The target was a transcriptional regulator of the Cro/CI family, a group of DNA-binding proteins.

Target sequence: MDRIPLSDFVSKNGQEETAALFGINQSAISKALSIGRKITVIVHSDGRIEAEEIKPFPSQVNKPREPV

The binding site spanned a helical surface and the neighbouring strands, including the short loop between two of them. The binder was a nanobody of 125 residues, numbered here sequentially along the chain rather than by an antibody scheme.

Starting design: EVQLVESGGGVVQPGRSLRLSCAASGFTLSKDIMHWVRQAPGKGLEWIGNIFRRGFPLYNPSLKSLVTISRDDSTNTLYLQMNSLRAEDTAIYYCAREIRDNLYQQDPNIPDAYWGKGTLVTVSS

Backbone model:
Amino acid sequence: MDRIPLSDFVSKNGQEETAALFGINQSAISKALSIGRKITVIVHSDGRIEAEEIKPFPSQVNKPREPV
Amino acid sequence: EVQLVESGGGVVQPGRSLRLSCAASGFTLSKDIMHWVRQAPGKGLEWIGNIFRRGFPLYNPSLKSLVTISRDDSTNTLYLQMNSLRAEDTAIYYCAREIRDNLYQQDPNIPDAYWGKGTLVTVSS
């Protein structure tokens, strides 16, 4: 399989086409790039294209959601 | 009225290079994602690569060093360059137009493709 940094993939294809490929909004691509998420595009031999992200462990502490 | 016509196939000796063409009519190549796919005798379909609307190609990693996909927008023609051909490259080669819904579709359909008729490449000593 081949690996392409998300920033390189977007520079070649644009944010709109990249977002469509992954079934998400263009704003999600823009935000991921602006905050420096470590996302890599994975190209498989069968033509599947997916993405993965490397995150620190432990991750950022999230505040609990208060249902009521 | 959409048509894809592959050409350039034939019998070729091992080690030679070959360029296949895919002439498109009824649509503009640069407005769609285009693919090359092949099927060897007795085998399933093998994805060779694609070219995105801006002209950026992706390749099957196992074929990447042997193939190049390009497009000539002035003639509305897609190309596949194959180098160092081997007997295992004997196949019917197809170009295919990926059909996709717009970004705001609620239930994106399974991606579909319009296929050409194919062109036979036989690599034989």

All structures and binding effects were computational predictions, with no experimental measurements behind them.

In the starting model, CDR2 covered the helical surface. Binder F52 and F56 lay against target F9 and N13, and binder R53 formed a salt bridge with target E17. On the strands, binder L58 rested on target V43 and I49. The binder's framework also took part: W47, N60 and P61 met the target loop around S45, and K64 paired with target D2. Each trial modified the current lead, meaning the best design up to that point.

## Trial 1: F56Y and P57A

The F56Y/P57A mutant was predicted to bind the target more avidly than the starting design, and it became the current lead. In CDR2, tyrosine kept the contacts that phenylalanine had made with target F9, K12 and N13, while position 57 had no lasting contact in either form. The added hydroxyl may have suited this partly polar patch, or removing proline may have relaxed the backbone. The two effects could not be separated.

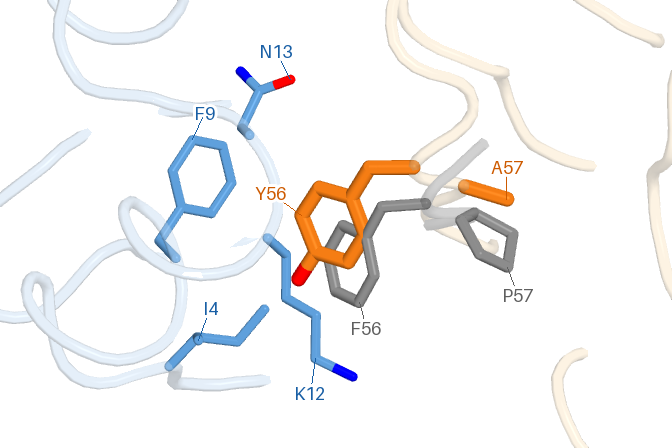
Binder mutations F56Y and P57A near target I4, F9, K12 and N13, with old side chains gray, new ones orange and target residues blue. The close-ups each come from a single predicted structure, whose polar contacts are dashed; the text goes by what most predictions agree on, which may be fewer bonds.

## Trial 2: F52S and R54L

The binder carrying F52S and R54L fell far short of the current lead in predicted binding and was discarded. Within CDR2, F52 had covered target F9, N13 and L21, and R54 had leaned on target E17. The variant could not be placed reliably on the target. Exchanging a large ring for a small polar group probably removed hydrophobic packing, although the loss of arginine may have contributed.

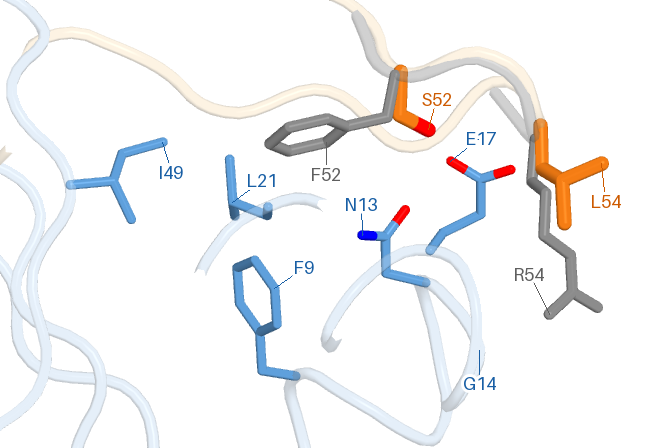
F52S and R54L, with the variant superimposed on the earlier pose, near target F9, N13, E17 and L21.

## Trial 3: E98P and Q105L

For the E98P/Q105L variant, predicted binding improved, and both mutations were carried forward. Neither CDR3 position contacted the target consistently before or after, although framework W47 gained packing against target S45. Proline restricts the backbone and leucine is less polar than glutamine, so the loop may have settled differently, but the contacts offered no direct explanation.

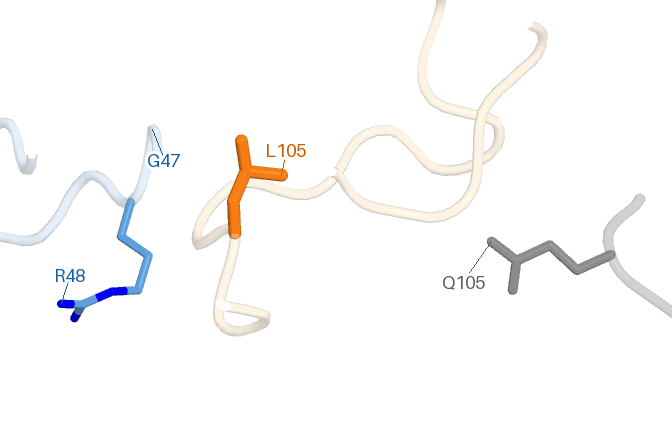
Q105L near target G47 and R48, with the old binder superimposed on the new pose.

## Trial 4: L29F

Once L29F was made, the modelled interaction weakened, so leucine was retained. This CDR1 position made no stable target contact with either side chain. Elsewhere, binder W47 lost its contact with target S45, and binder F52 with target I49. The larger ring may have disturbed the nanobody's own packing and shifted the binding surface indirectly.

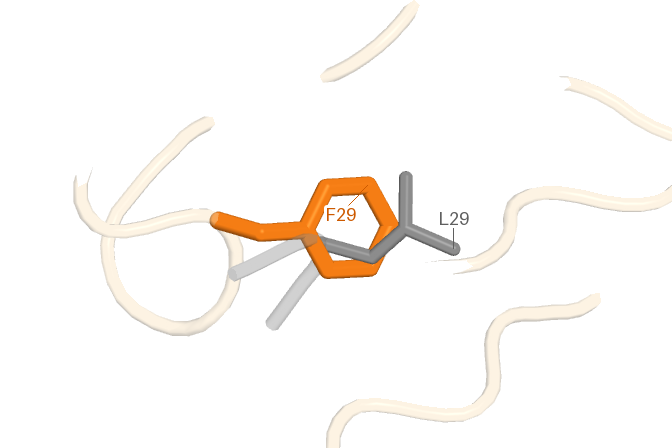
L29F in the binder, with no target residue close enough to be drawn.

## Trial 5: F52V

The F52V mutant was expected to bind far less avidly than the current lead and was rejected. The CDR2 phenylalanine had reached target F9, N13, L21 and I49, whereas valine yielded no dependable model of the complex. This single mutation isolated the importance of position 52. Hydrophobicity alone appeared insufficient, presumably because a short, branched side chain could not span the same surface.

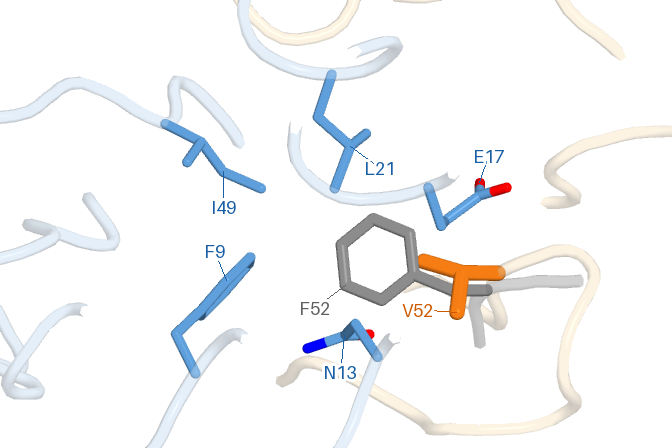
F52V among target F9, N13, E17, L21 and I49.

## Trial 6: P111S

Carrying P111S, the binder outperformed the current lead in computed binding and replaced it. Neither residue at this CDR3 position engaged the target steadily. However, binder D101 now packed against target L21, and binder L105 formed a backbone-to-backbone hydrogen bond with target D46, while binder F52 lost touch with target I49. Removing the rigid proline plausibly allowed the preceding stretch of CDR3 to lie against the target.

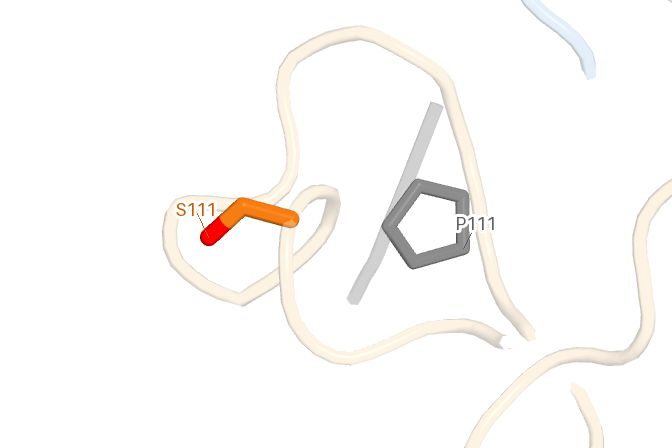
P111S, with the old binder superimposed on the new pose and no target residue near enough to be drawn.

## Trial 7: L58F

For the L58F variant, predicted binding deteriorated sharply, and the current lead stood. In CDR2, leucine had fitted against target F9, V43 and I49. Phenylalanine kept the first two but exchanged target I49 for I4. Binder F52 regained target I49, yet binder Y56 lost target F9 and N13, and binder K64 lost its packing against target D2. The ring was probably the wrong shape for this hydrophobic patch and displaced its neighbours.

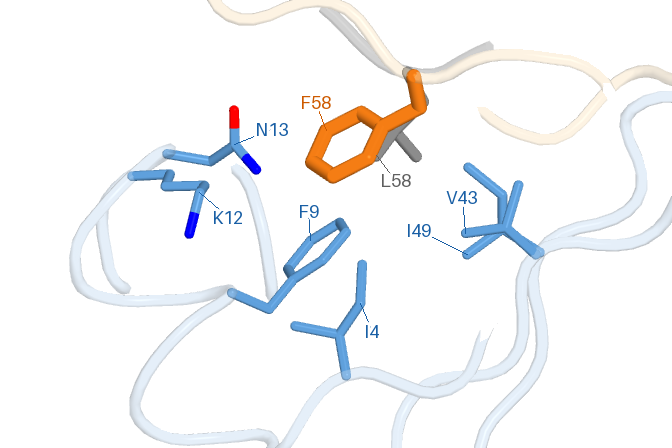
L58F beside target I4, F9, V43 and I49.

## Trial 8: I33R and L103H

With I33R and L103H in place, the predicted interaction was undermined, and neither was kept. In CDR1, I33 had only grazed target E17, whereas arginine formed a salt bridge with it and packed against target L21. In CDR3, position 103 traded a marginal contact with target G47 for one with L21. Meanwhile, binder D101 lost target L21, and binder Y104 and L105 lost their packing and hydrogen bond, respectively, with target D46. These losses apparently outweighed the new salt bridge, though either mutation could have caused them.

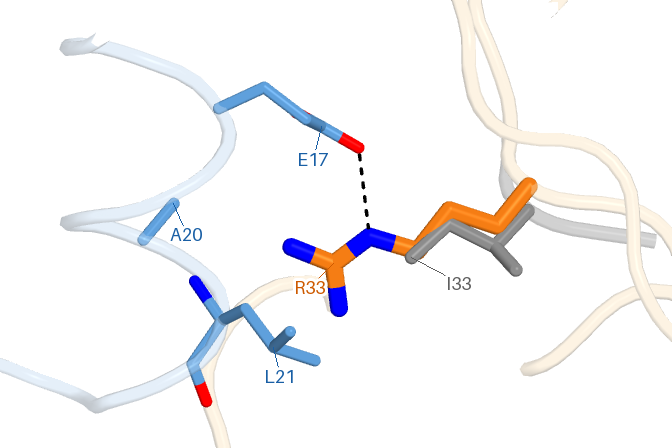
I33R near target E17, A20 and L21.

## Trial 9: N102G and P108S

The N102G/P108S mutant was predicted to bind less avidly than the current lead and was set aside. In CDR3, N102 had packed against target L21 and hydrogen-bonded to the backbone of target I49. Glycine did neither, and position 108 had no persistent contact before or after. The CDR3 contacts with target L21 and D46 that were lost in trial 8 disappeared again. Removing the asparagine amide was a likely cause, but both mutations could also have loosened the loop.

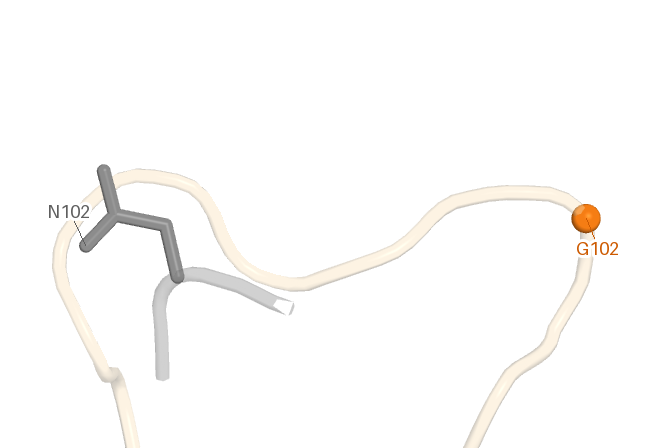
N102G, with the old binder superimposed on the new pose and no target residue within drawing range.

## Trial 10: L58F and L103N

The binder bearing L58F and L103N greatly underperformed the current lead in predicted binding and was dropped. Binder L58 had contacted target F9, V43 and I49, while binder L103 had merely brushed target G47. No trustworthy binding arrangement emerged for the variant. Given trial 7, L58F could have accounted for the decline, leaving the effect of L103N unknown.

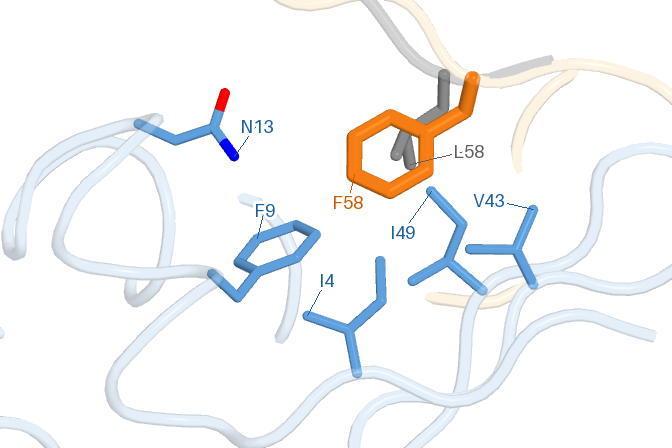
L58F with target I4, F9, N13, V43 and I49.

## Trial 11: D101G and L105I

For the D101G/L105I variant, predicted binding remained about the same, so the current lead was kept. Glycine gave up the contact between binder D101 and target L21. Isoleucine preserved both the packing and the backbone hydrogen bond with target D46, as might be expected of a similar side chain and a main-chain bond. Binder N102 gained a hydrogen bond to the backbone of target G47, while binder Y104 lost target D46. These CDR3 changes were either minor or offset one another.

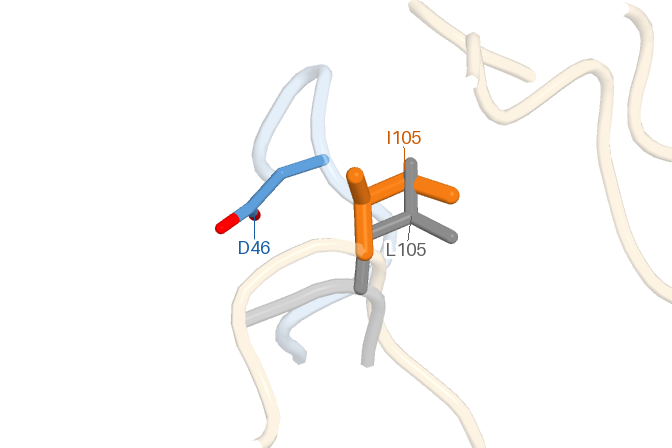
L105I beside target D46.

## Trial 12: R54T and L58H

Once R54T and L58H were introduced, the computed interaction was severely weakened, and the pair was rejected. Binder position 54 stayed at the fringe of the target helix. Histidine at position 58 retained target F9 but lost V43 and I49. Binder Y56 also lost target F9, although binder F52 picked up target I49. A polar ring probably suited the hydrophobic strand surface poorly, though R54T could not be excluded as a cause.

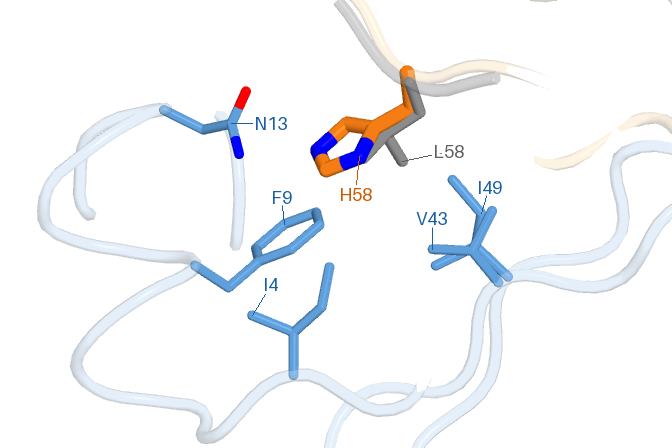
L58H near target I4, F9, N13, V43 and I49.

## Trial 13: R53H

The R53H mutant was expected to bind much less avidly than the current lead and was not adopted. The CDR2 arginine had held target E17 through packing, a salt bridge and a hydrogen bond from its own backbone. Histidine, shorter and mostly uncharged, scarcely reached that glutamate. Binder D101 lost target L21, and binder Y104 lost target D46 and G47. Binder R54 took over the salt bridge and binder L103 met target L21, but these gains evidently did not compensate.

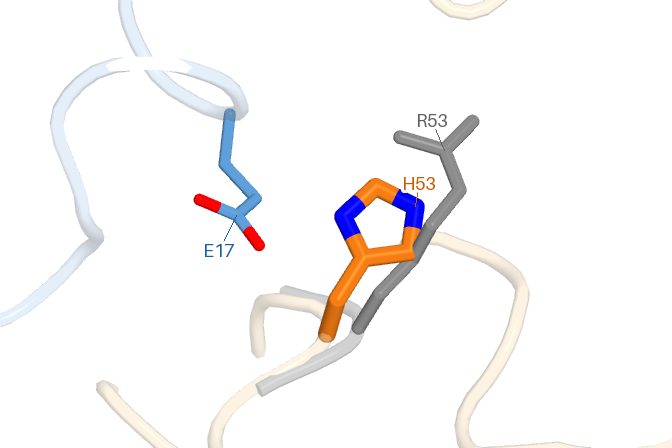
R53H beside target E17.

## Trial 14: F52L and Y104E

Carrying F52L and Y104E, the binder underperformed the current lead in modelled binding and was discarded. Leucine at position 52 kept target N13 but lost F9 and L21. In CDR3, Y104 had lain across target D46, G47 and R48, whereas glutamate found no lasting contact, perhaps because target D46 repelled it. Binder D101 also lost target L21. Both aromatic rings were removed together, so their shares of the decline remained unresolved.

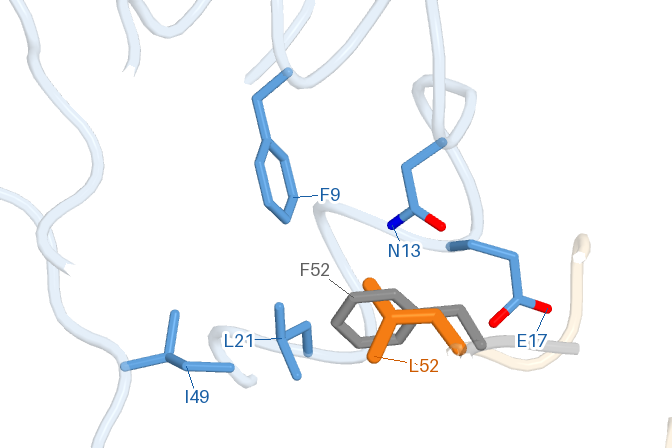
F52L among target F9, N13, E17, L21 and I49.

## Trial 15: R53Y

For the R53Y variant, predicted binding deteriorated greatly, and arginine was retained. Tyrosine still packed against target E17 but made neither the salt bridge nor the backbone hydrogen bond, and CDR3 lost contacts with target L21 and D46. Together with R53H, this suggested that bulk could not substitute for a long, positively charged side chain.

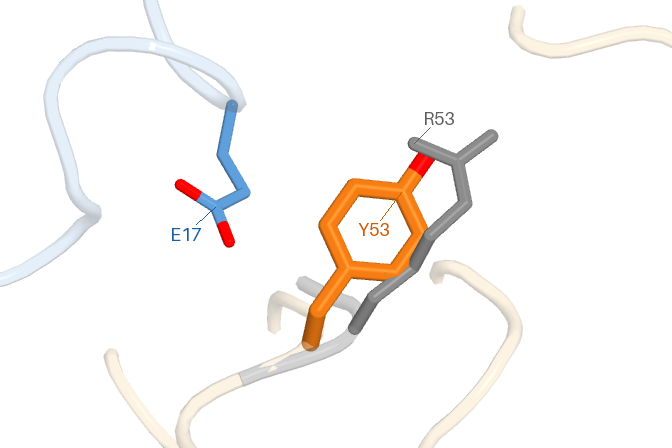
R53Y beside target E17.

## Trial 16: Y56R

Once Y56R was made, the predicted interaction was badly undermined, and the current lead was unchanged. The CDR2 tyrosine had rested on target F9, K12 and N13, but the arginine variant could not be positioned with confidence. A flexible cation probably replaced the ring's packing poorly and may have been repelled by target K12.

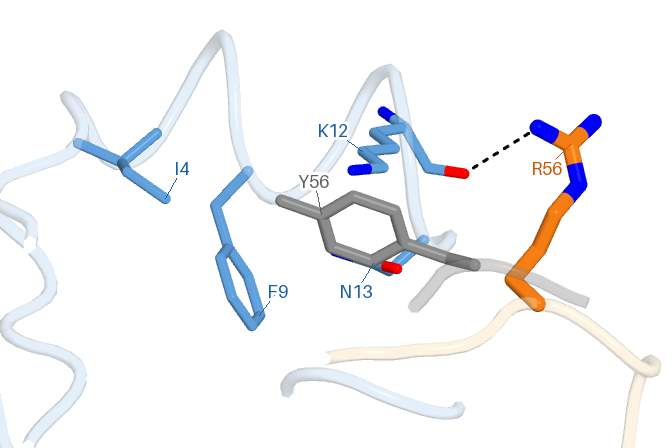
Y56R near target I4, F9, K12 and N13.

## Trial 17: Y56S and D101V

The Y56S/D101V mutant was predicted to bind far less avidly than the current lead and was rejected. Serine touched target K12 and hydrogen-bonded to target N13, but both it and binder F52 lost target F9. Valine at position 101 kept target L21 and added A20, while binder R54 gained target G14 and binder Y104 lost target D46. Reduced aromatic packing around target F9 was the likeliest explanation, consistent with Y56R, although Y56S was not tested alone.

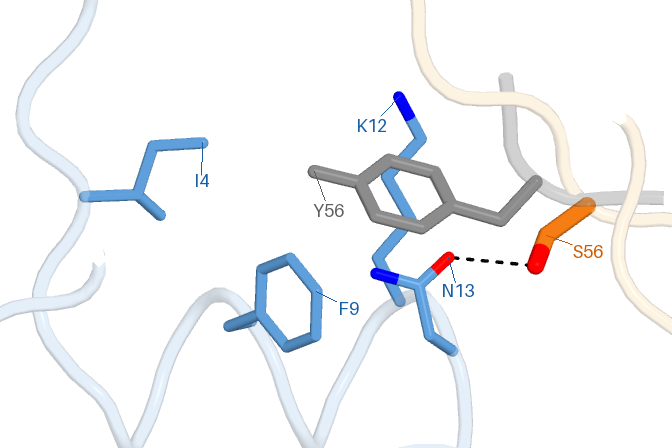
Y56S near target I4, F9, K12 and N13.

## The final design

The best design overall emerged from trial 6 and carried F56Y, P57A, E98P, Q105L and P111S. Its predicted binding was far better than that of the starting design, and its interface was modelled with moderate confidence.

Final design: EVQLVESGGGVVQPGRSLRLSCAASGFTLSKDIMHWVRQAPGKGLEWIGNIFRRGYALYNPSLKSLVTISRDDSTNTLYLQMNSLRAEDTAIYYCARPIRDNLYLQDPNISDAYWGKGTLVTVSS

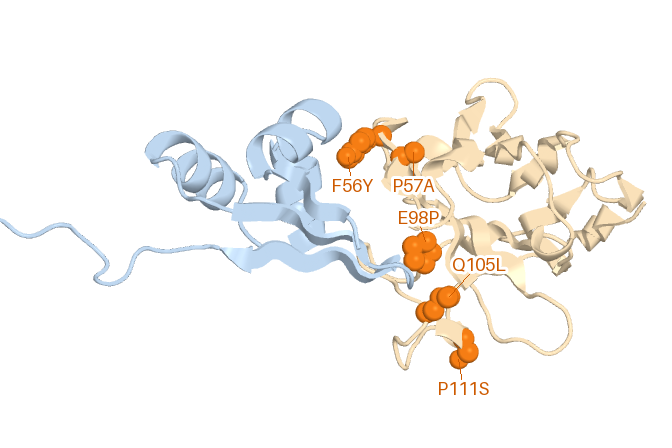
The final complex, with the target pale blue, the binder pale orange and side chains that differ from the start shown as orange spheres.

The predictions favored a binder anchored by CDR2. Aromatic side chains at positions 52 and 56 and a leucine at 58 surrounded target F9, with the leucine extending to target V43 and I49, while arginine at 53 paired with target E17. In CDR3, the preferred arrangement placed the N102 amide at the backbone of target I49, the Y104 ring across target D46 to R48, and the backbone of residue 105 against target D46. Framework W47, N60, P61 and K64 completed the interface but were never varied.

The predictions disfavored smaller side chains at binder position 52, arginine or serine at 56, rings at 58 and replacement of arginine at 53, even when new contacts appeared elsewhere. The designs they favored preserved this core chemistry and differed mainly at loop positions that had not been touching the target.